Mutations in a minibinder designed against a bacterial DUF4411 protein

The target was a bacterial protein of the DUF4411 family, possibly a single domain of it. Its binding site was formed by helices and adjoining loops.

Target sequence: MKKYCLDTSGISNPWGDLPHDIFNSLWENIEELIVKGIFAVTLEIYEEQLLIPNPLGEIIKVNKNTMLLEIGQDDWNWPGYIEISNDLNGKYNNFISEYTGRSPRTIGLNDMTIIALAKTLNLPVVSMEVSSMNSLTKRKIPDICKLENVGHLTFNELLRAEKIKL

Starting minibinder, 77 residues: MTKKEKLALAKRKRNIFAGSTDLLYKVVNRIYEHVVEKGKPLTDEMIEAFNLALGGVADSLEELLQAIEDADNADDD

This is the structural model for those sequences.
Amino acid sequence: MKKYCLDTSGISNPWGDLPHDIFNSLWENIEELIVKGIFAVTLEIYEEQLLIPNPLGEIIKVNKNTMLLEIGQDDWNWPGYIEISNDLNGKYNNFISEYTGRSPRTIGLNDMTIIALAKTLNLPVVSMEVSSMNSLTKRKIPDICKLENVGHLTFNELLRAEKIKL
Amino acid sequence: MTKKEKLALAKRKRNIFAGSTDLLYKVVNRIYEHVVEKGKPLTDEMIEAFNLALGGVADSLEELLQAIEDADNADDD
């Protein structure tokens, strides 16, 4: 059963900050969560996550079928995902990096897909992005989540929610 | 609205249209992969997703063309 929509930053940033050769038991716990299939990702986010340095990238690759929700797959509301994706595009297009000068300080197209998935599934997004709500022209994942009443968790909040203690 | 503001609105509507078109392209590609590459049957749900994405393109295009016409008809600033 899916519990979280996992943005790339939600796992890649901790992977870099908390090296697995030092924090081995932490990453064993995270691998167990991946294998249990509690993380949901879009194709766009999955493709980003495949680029995470091994062994994490390979773990994600071998668990593709437990993480990835594709358009046309049974057992999830992908027609609703299409409708929500159109709605978010209409609301937030003018903040999207690819359409506004490719600033890294605002939300990207791929980031919008994980928020659309989270809203469709009524699940929180896990990300390490930092709010830009003081900006008139920039929005990040937690900003859009707040505006859309979608839950947002940092990596540490994920650990607390799953009761991961090292 | 000034002509300058109407031109800025048309630019925003163009970007919304681009986003709607991107979504339709992704939906079409997934249907193609499902039916043609994987040999699986086309489903009513896939047709519904296609129609929703196509509707988004049609709506955003209509708004874009209206914004372009409004900017073209505006008095110079």
């Amino acid at each position: 059963m899916k519990k979280y929509c996992l943005d790339t930053s939600g796992i890649s940033n901790p992977w870099g900050d908390l090296p697995h050769d030092i924090f081995n038991s932490l990453w064993e716990n995270i691998e167990e969560l991946i294998v249990k299939g509690i993380f949901a990702v879009t194709l766009e986010i999955y493709e980003e996550q495949l680029l995470i340095p091994n062994p994490l990238g390979e773990i994600i690759k071998v668990n593709k079928n437990t993480m990835l929700l594709e358009i046309g797959q049974d057992d999830w509301n992908w027609p609703g995902y299409i409708e929500i994706s159109n709605d978010l595009n209409g609301k937030y297009n003018n903040f999207i990096s690819e359409y506004t000068g490719r600033s890294p300080r605002t939300i990207g197209l791929n980031d919008m897909t994980i928020i659309a998935l989270a809203k469709t599934l009524n699940l929180p997004v896990v990300s390490m992005e930092v709010s830009s709500m003081n900006s008139l022209t920039k929005r990040k994942i937690p900003d859009i989540c707040k505006l859309e009443n979608v839950g947002h968790l940092t990596f540490n909040e994920l650990l607390r929610a799953e009761k991961i203690k090292l | 609205m000034t002509k300058k503001e109407k031109l800025a609105l048309a630019k925003r509507k163009r970007n919304i249209f681009a986003g709607s078109t991107d979504l339709l392209y992704k939906v079409v590609n997934r249907i193609y992969e499902h039916v043609v590459e994987k040999g699986k049957p086309l489903t009513d749900e896939m047709i519904e997703a296609f129609n929703l994405a196509l509707g988004g393109v049609a709506d955003s295009l209509e708004e874009l063309l209206q914004a372009i016409e409004d900017a073209d008809n505006a008095d110079d600033d």

The site included target Glu44, a loop spanning Leu68 to Trp76, and helical surface from Trp78 to Tyr99. Two binder helices faced it. All structures and binding changes described here were computed, not measured. Each mutant was made from the best design so far and compared with it.

M46K, in binder helix 2, was predicted to bind worse. Methionine had rested against target Gly72 and Trp78, whereas lysine kept no stable contact, and binder Glu48 also lost its contact with target Pro79. A charged side chain probably suited this nonpolar patch poorly.

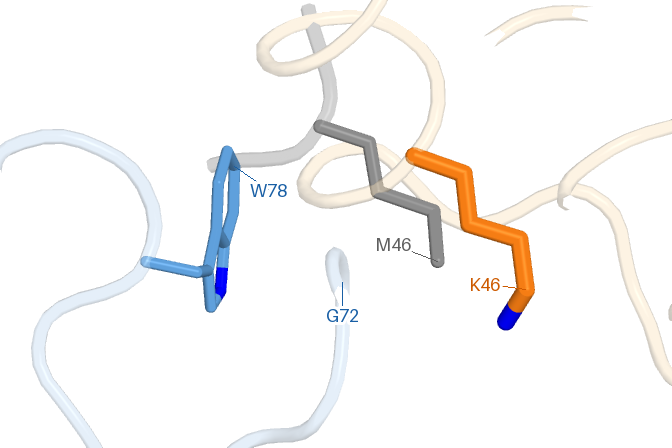
M46K beside target Gly72 and Trp78, with the old side chain in gray, the new one in orange and target residues in blue. Each close-up shows one of several predicted models, with close polar atoms joined by dashes; the text counts only contacts that most of the models share.

L23N, in helix 1, scored far below the starting design. Leucine had lain against target Ile82, Ser85 and Asn86, and with asparagine no reliable binding arrangement was found. The smaller, polar side chain presumably could not replace leucine's hydrophobic contact with Ile82.

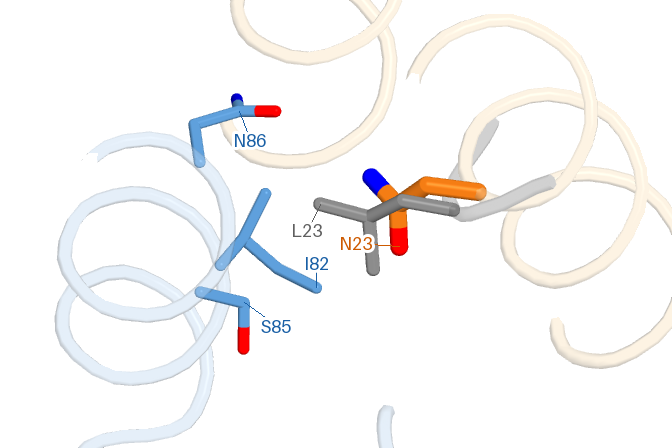
L23N laid onto the earlier design's pose, with target Ile82, Ser85 and Asn86.

A18L underperformed in silico. This helix 1 alanine had sat against target Tyr99, but leucine only grazed it. The added bulk apparently did not fit where a methyl group had.

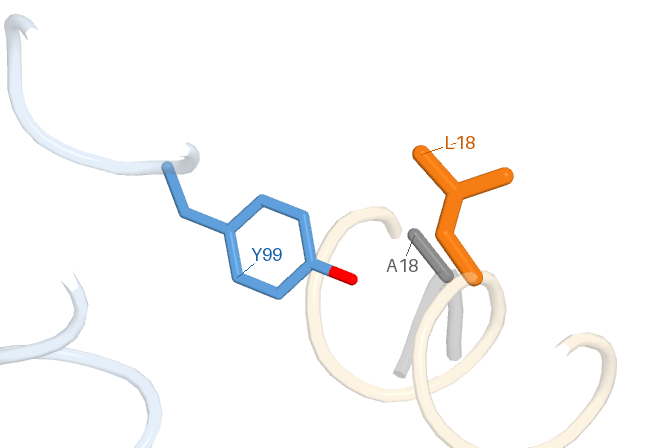
A18L near target Tyr99.

R30Y was predicted to bind far worse. The helix 1 arginine had contacted target Ile71, and the tyrosine mutant could not be placed on the target with confidence. A rigid ring may have been a poor substitute for a long, flexible, positively charged side chain.

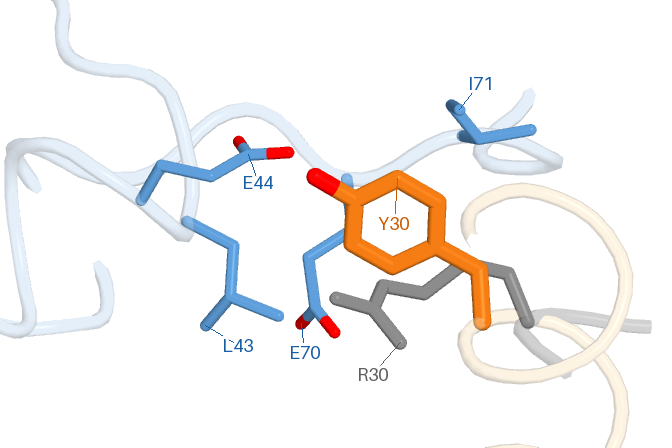
R30Y with target Leu43, Glu44, Glu70 and Ile71.

A49I, in helix 2, also scored far below the start. Alanine had fitted against target Trp78, while isoleucine left the modelled complex uncertain. There was probably too little room beside the indole ring for a larger side chain.

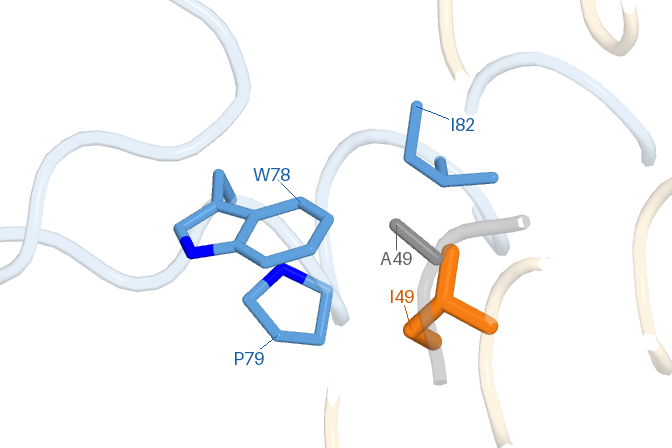
A49I with target Trp78, Pro79 and Ile82.

I16R underperformed by a wide margin in silico. In helix 1, isoleucine had touched target Gly90 and Asn93 and formed a backbone hydrogen bond to Asn89. Arginine yielded no dependable pose. A glycine in a target helix allows close approach, which may favor a compact nonpolar partner.

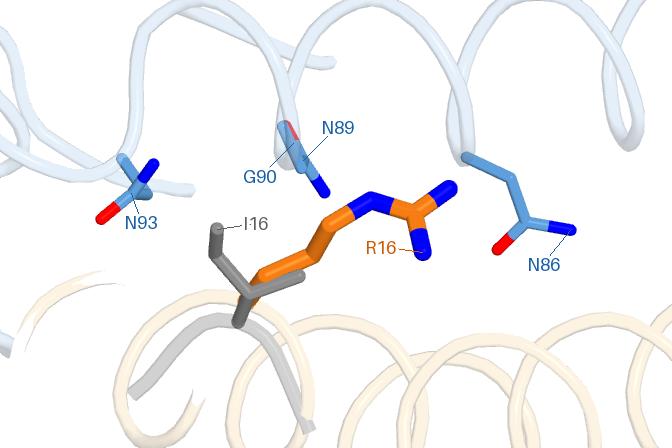
I16R with target Asn86, Asn89, Gly90 and Asn93.

G56L, in helix 2, was predicted to bind worse. Leucine made fuller contact with target Asn86 than glycine had, but the binder shifted. Binder Arg12 lost contact with target Asn94, and the backbone hydrogen bonds from binder Asn15 and Ile16 disappeared. Binder Glu48 reached target Trp78, while binder Glu45 came near the like-charged target Asp74. The local gain seemed to cost more elsewhere.

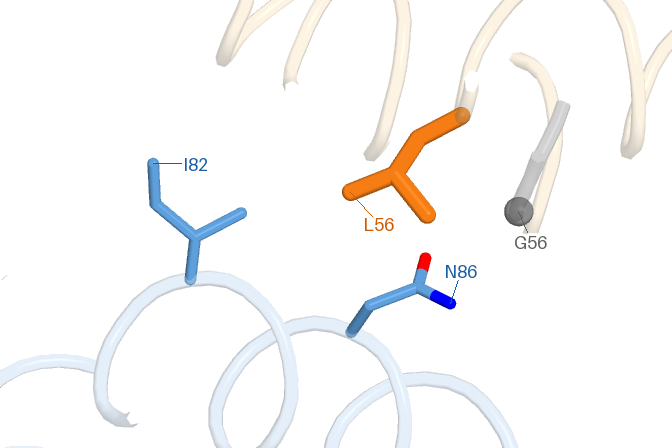
G56L with target Ile82 and Asn86.

L7K scored above the starting design and became the best design so far. Neither leucine nor lysine at this helix 1 position held a contact with the target, so the contacts did not explain the gain. Later mutants carried Lys7.

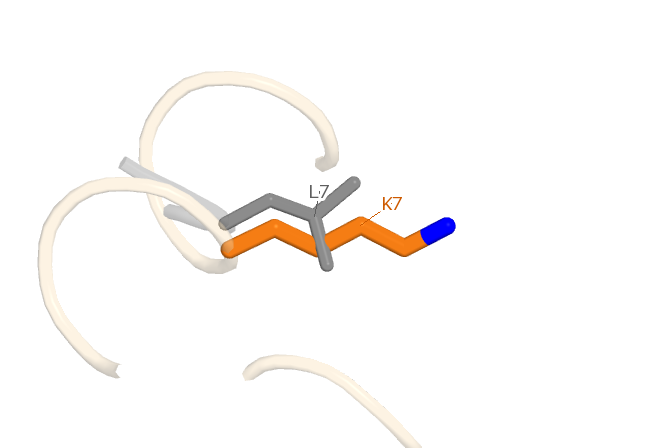
L7K, with no target residue close enough to be drawn.

A49L was predicted to bind far worse than the L7K design. Like isoleucine, leucine turned alanine's contact with target Trp78 into an unresolved complex. Because the two differ in branching, size was the likelier problem.

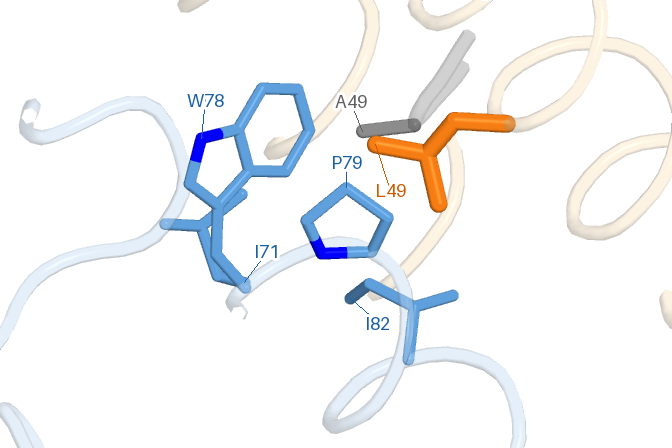
A49L with target Ile71, Trp78, Pro79 and Ile82.

D22N scored level with the best design so far and was not kept. Aspartate and asparagine at this helix 1 position both only brushed target Tyr99, and a new contact between binder Val27 and target Ile71 brought no net benefit. The negative charge appeared to matter little.

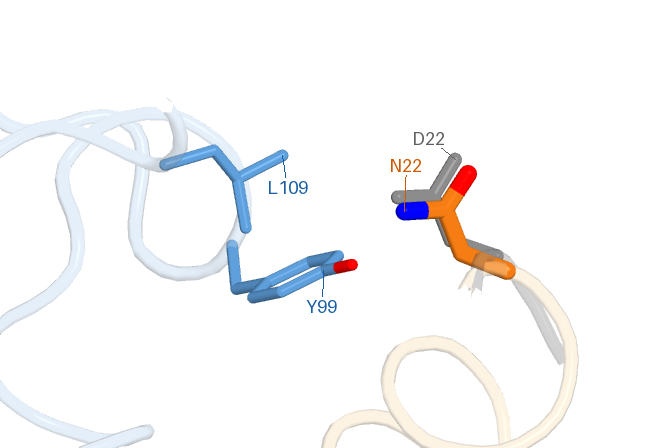
D22N near target Tyr99 and Leu109.

R30E underperformed severely in silico. In the L7K design, arginine lay against target Leu43 and Ile71, and glutamate gave no trustworthy complex. The mutation shortened the side chain and reversed its charge near target Glu70, either of which could have hurt.

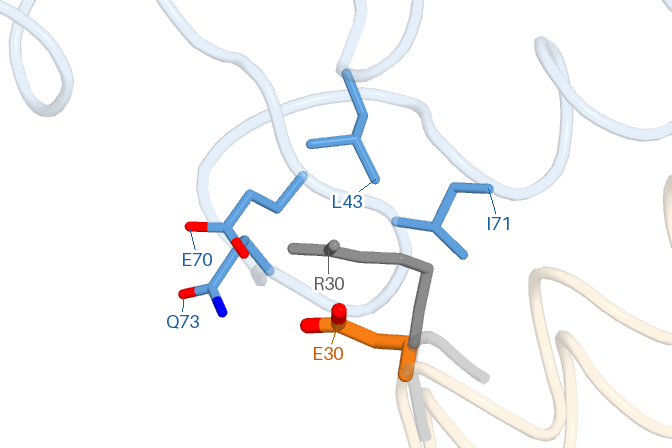
R30E with target Leu43, Glu70, Ile71 and Gln73.

R30L likewise scored far below the best design so far. Although leucine might seem a natural partner for target Leu43 and Ile71, no convincing pose emerged. Aromatic, acidic and aliphatic replacements had all fared badly, suggesting that the site needed arginine's combination of reach and a positive, hydrogen-bonding tip.

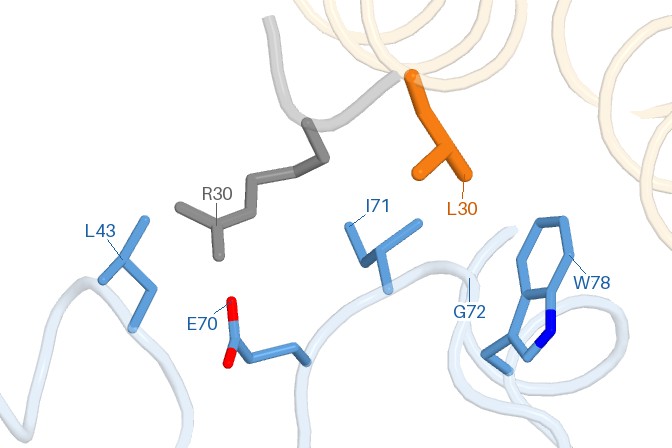
R30L with target Leu43, Glu70, Ile71, Gly72 and Trp78.

G56F was predicted to bind worse. Phenylalanine spread over target Ile82, Glu83 and Asn86, where glycine had only skimmed Asn86. As with leucine, more contact did not help, perhaps because bulk here hindered the close seating of helix 2.

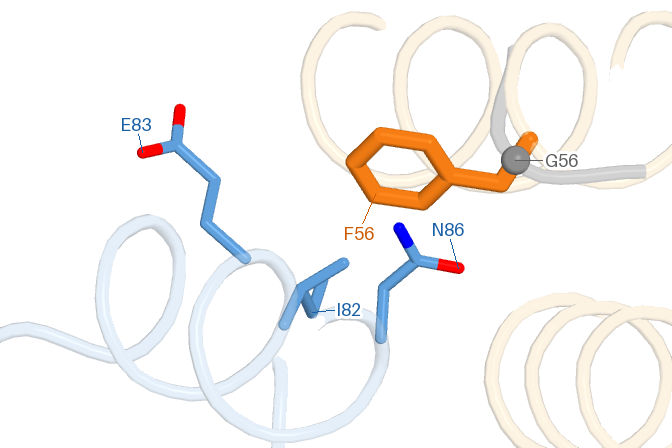
G56F with target Ile82, Glu83 and Asn86.

N29S far outperformed the L7K design in silico and was carried forward. Neither asparagine nor serine at this helix 1 position engaged the target, but the neighboring contacts changed. Binder Val27 and Arg30 both reached target Trp78, and Arg30 formed a hydrogen bond to the backbone of target Leu69. Binder Glu33 no longer sat close to the like-charged target Glu70. The benefit was probably indirect, arising from better seating of this part of the helix.

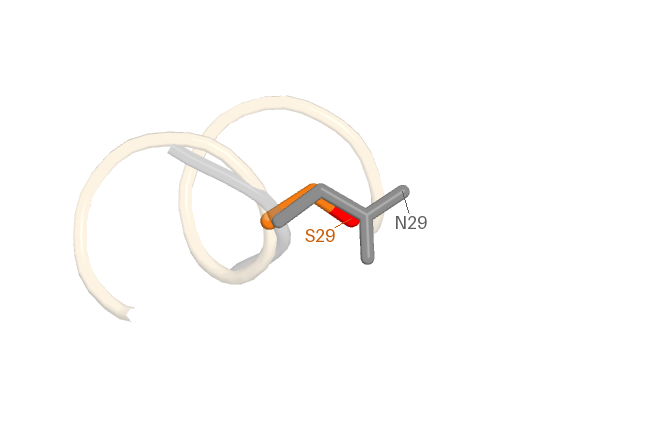
N29S, with no target residue near enough to be shown.

M46I was predicted to bind about as well as the L7K/N29S design and was not retained. Isoleucine preserved methionine's contacts with target Ile71 and Trp78 and added Gly72. Taken with the lysine result, this suggested that hydrophobicity mattered more here than exact shape.

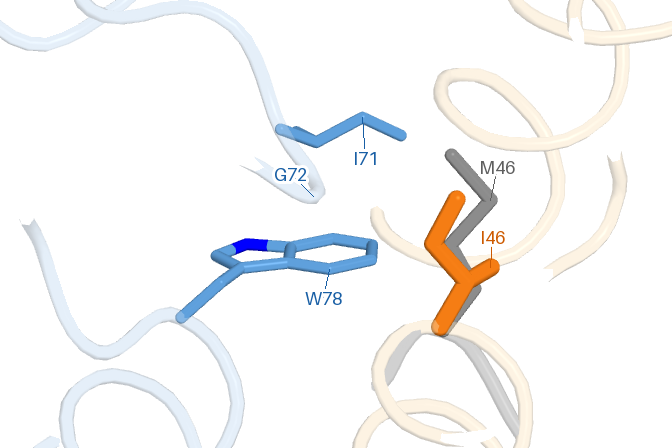
M46I with target Ile71, Gly72 and Trp78.

E48K, in helix 2, scored on a par with the best design so far, which stayed in place. Glutamate and lysine both leaned on target Pro79. The contact probably used the aliphatic part of either side chain, leaving the sign of the charge unimportant.

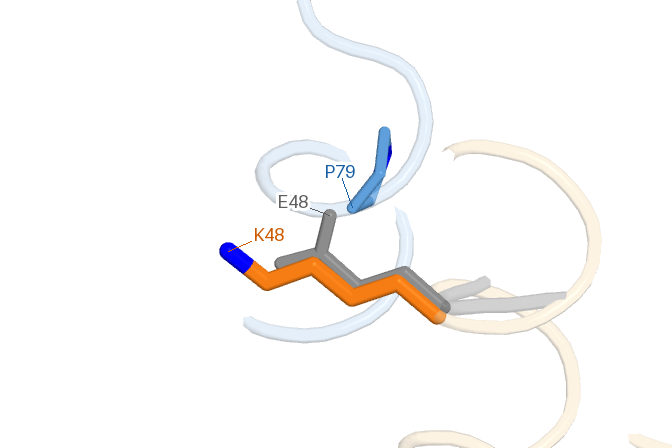
E48K beside target Pro79.

N15E was predicted to bind far worse. The helix 1 asparagine had rested on target Tyr99 and made a backbone hydrogen bond to Asn93, whereas the glutamate mutant had no well-defined placement. Its extra length, or its negative charge near target Glu98, may have been responsible.

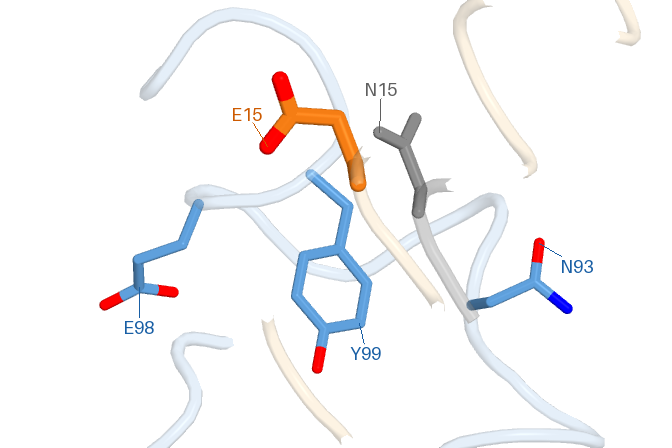
N15E with target Asn93, Glu98 and Tyr99.

I16Y scored below the best design so far. Tyrosine contacted target Asn89 and Gly90 but lost isoleucine's contact with Asn93 and the backbone hydrogen bond to Asn89. Binder Asn15 lost its hydrogen bond too, although binder Arg12 gained contact with target Asn94. As with arginine, a larger side chain seemed to disturb this close approach.

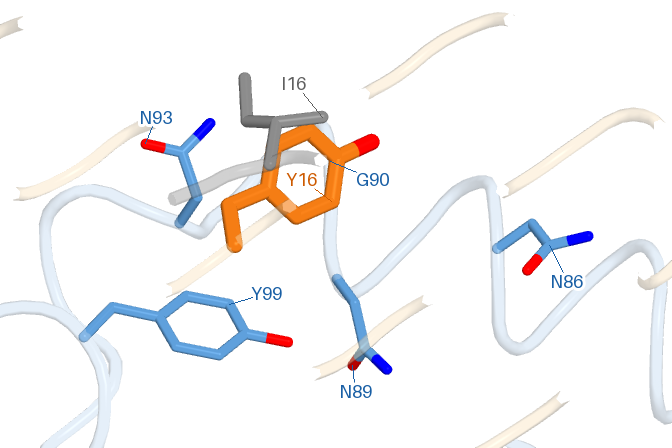
I16Y with target Asn86, Asn89, Gly90, Asn93 and Tyr99.

The best design overall was L7K/N29S. It was predicted to bind far better than the start, and its interface was modelled with confidence.

Final sequence: MTKKEKKALAKRKRNIFAGSTDLLYKVVSRIYEHVVEKGKPLTDEMIEAFNLALGGVADSLEELLQAIEDADNADDD

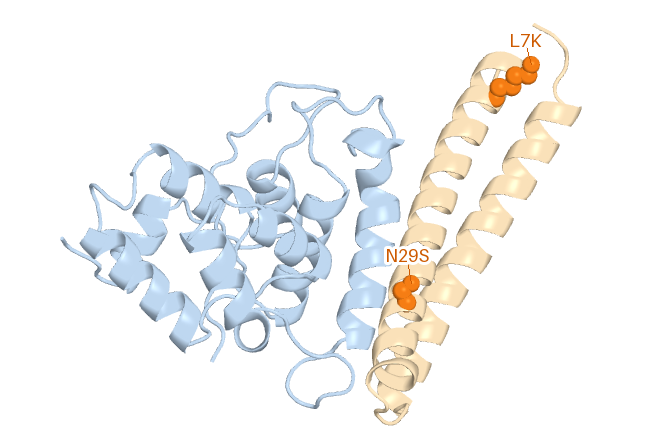
The final complex, with the target in pale blue, the binder in pale orange and the side chains that differ from the start as orange spheres.

The predictions favored a binder that surrounded target Trp78, Pro79, Ile82 and Ile71 with well-fitted nonpolar surface. This meant leucine at binder position 23, methionine or isoleucine at 46, and a small alanine at 49. Binder Val27, Ile31, His34 and Leu52 added to this surface, though they were not varied. Arg30, which bonded to the target loop and lay against Ile71 and Trp78, was preferred to every replacement tried. Toward target Asn89, Asn93 and Tyr99, the predictions favored binder Asn15 and Ile16, with their backbone hydrogen bonds, and a small residue at 18. Salt bridges, also untested by mutation, joined binder Lys26 to target Glu44, and binder Lys38 and Lys40 to target Glu70.

The changes predicted to weaken binding were added bulk at binder positions 16, 18, 49 and 56, a polar or charged residue at 23 or 46, glutamate at 15, and loss of Arg30. Charge changes at 22 and 48 were tolerated. Both predicted gains came from positions that did not touch the target, so the results favored preserving the closely fitted contact residues while exploring the helix around them.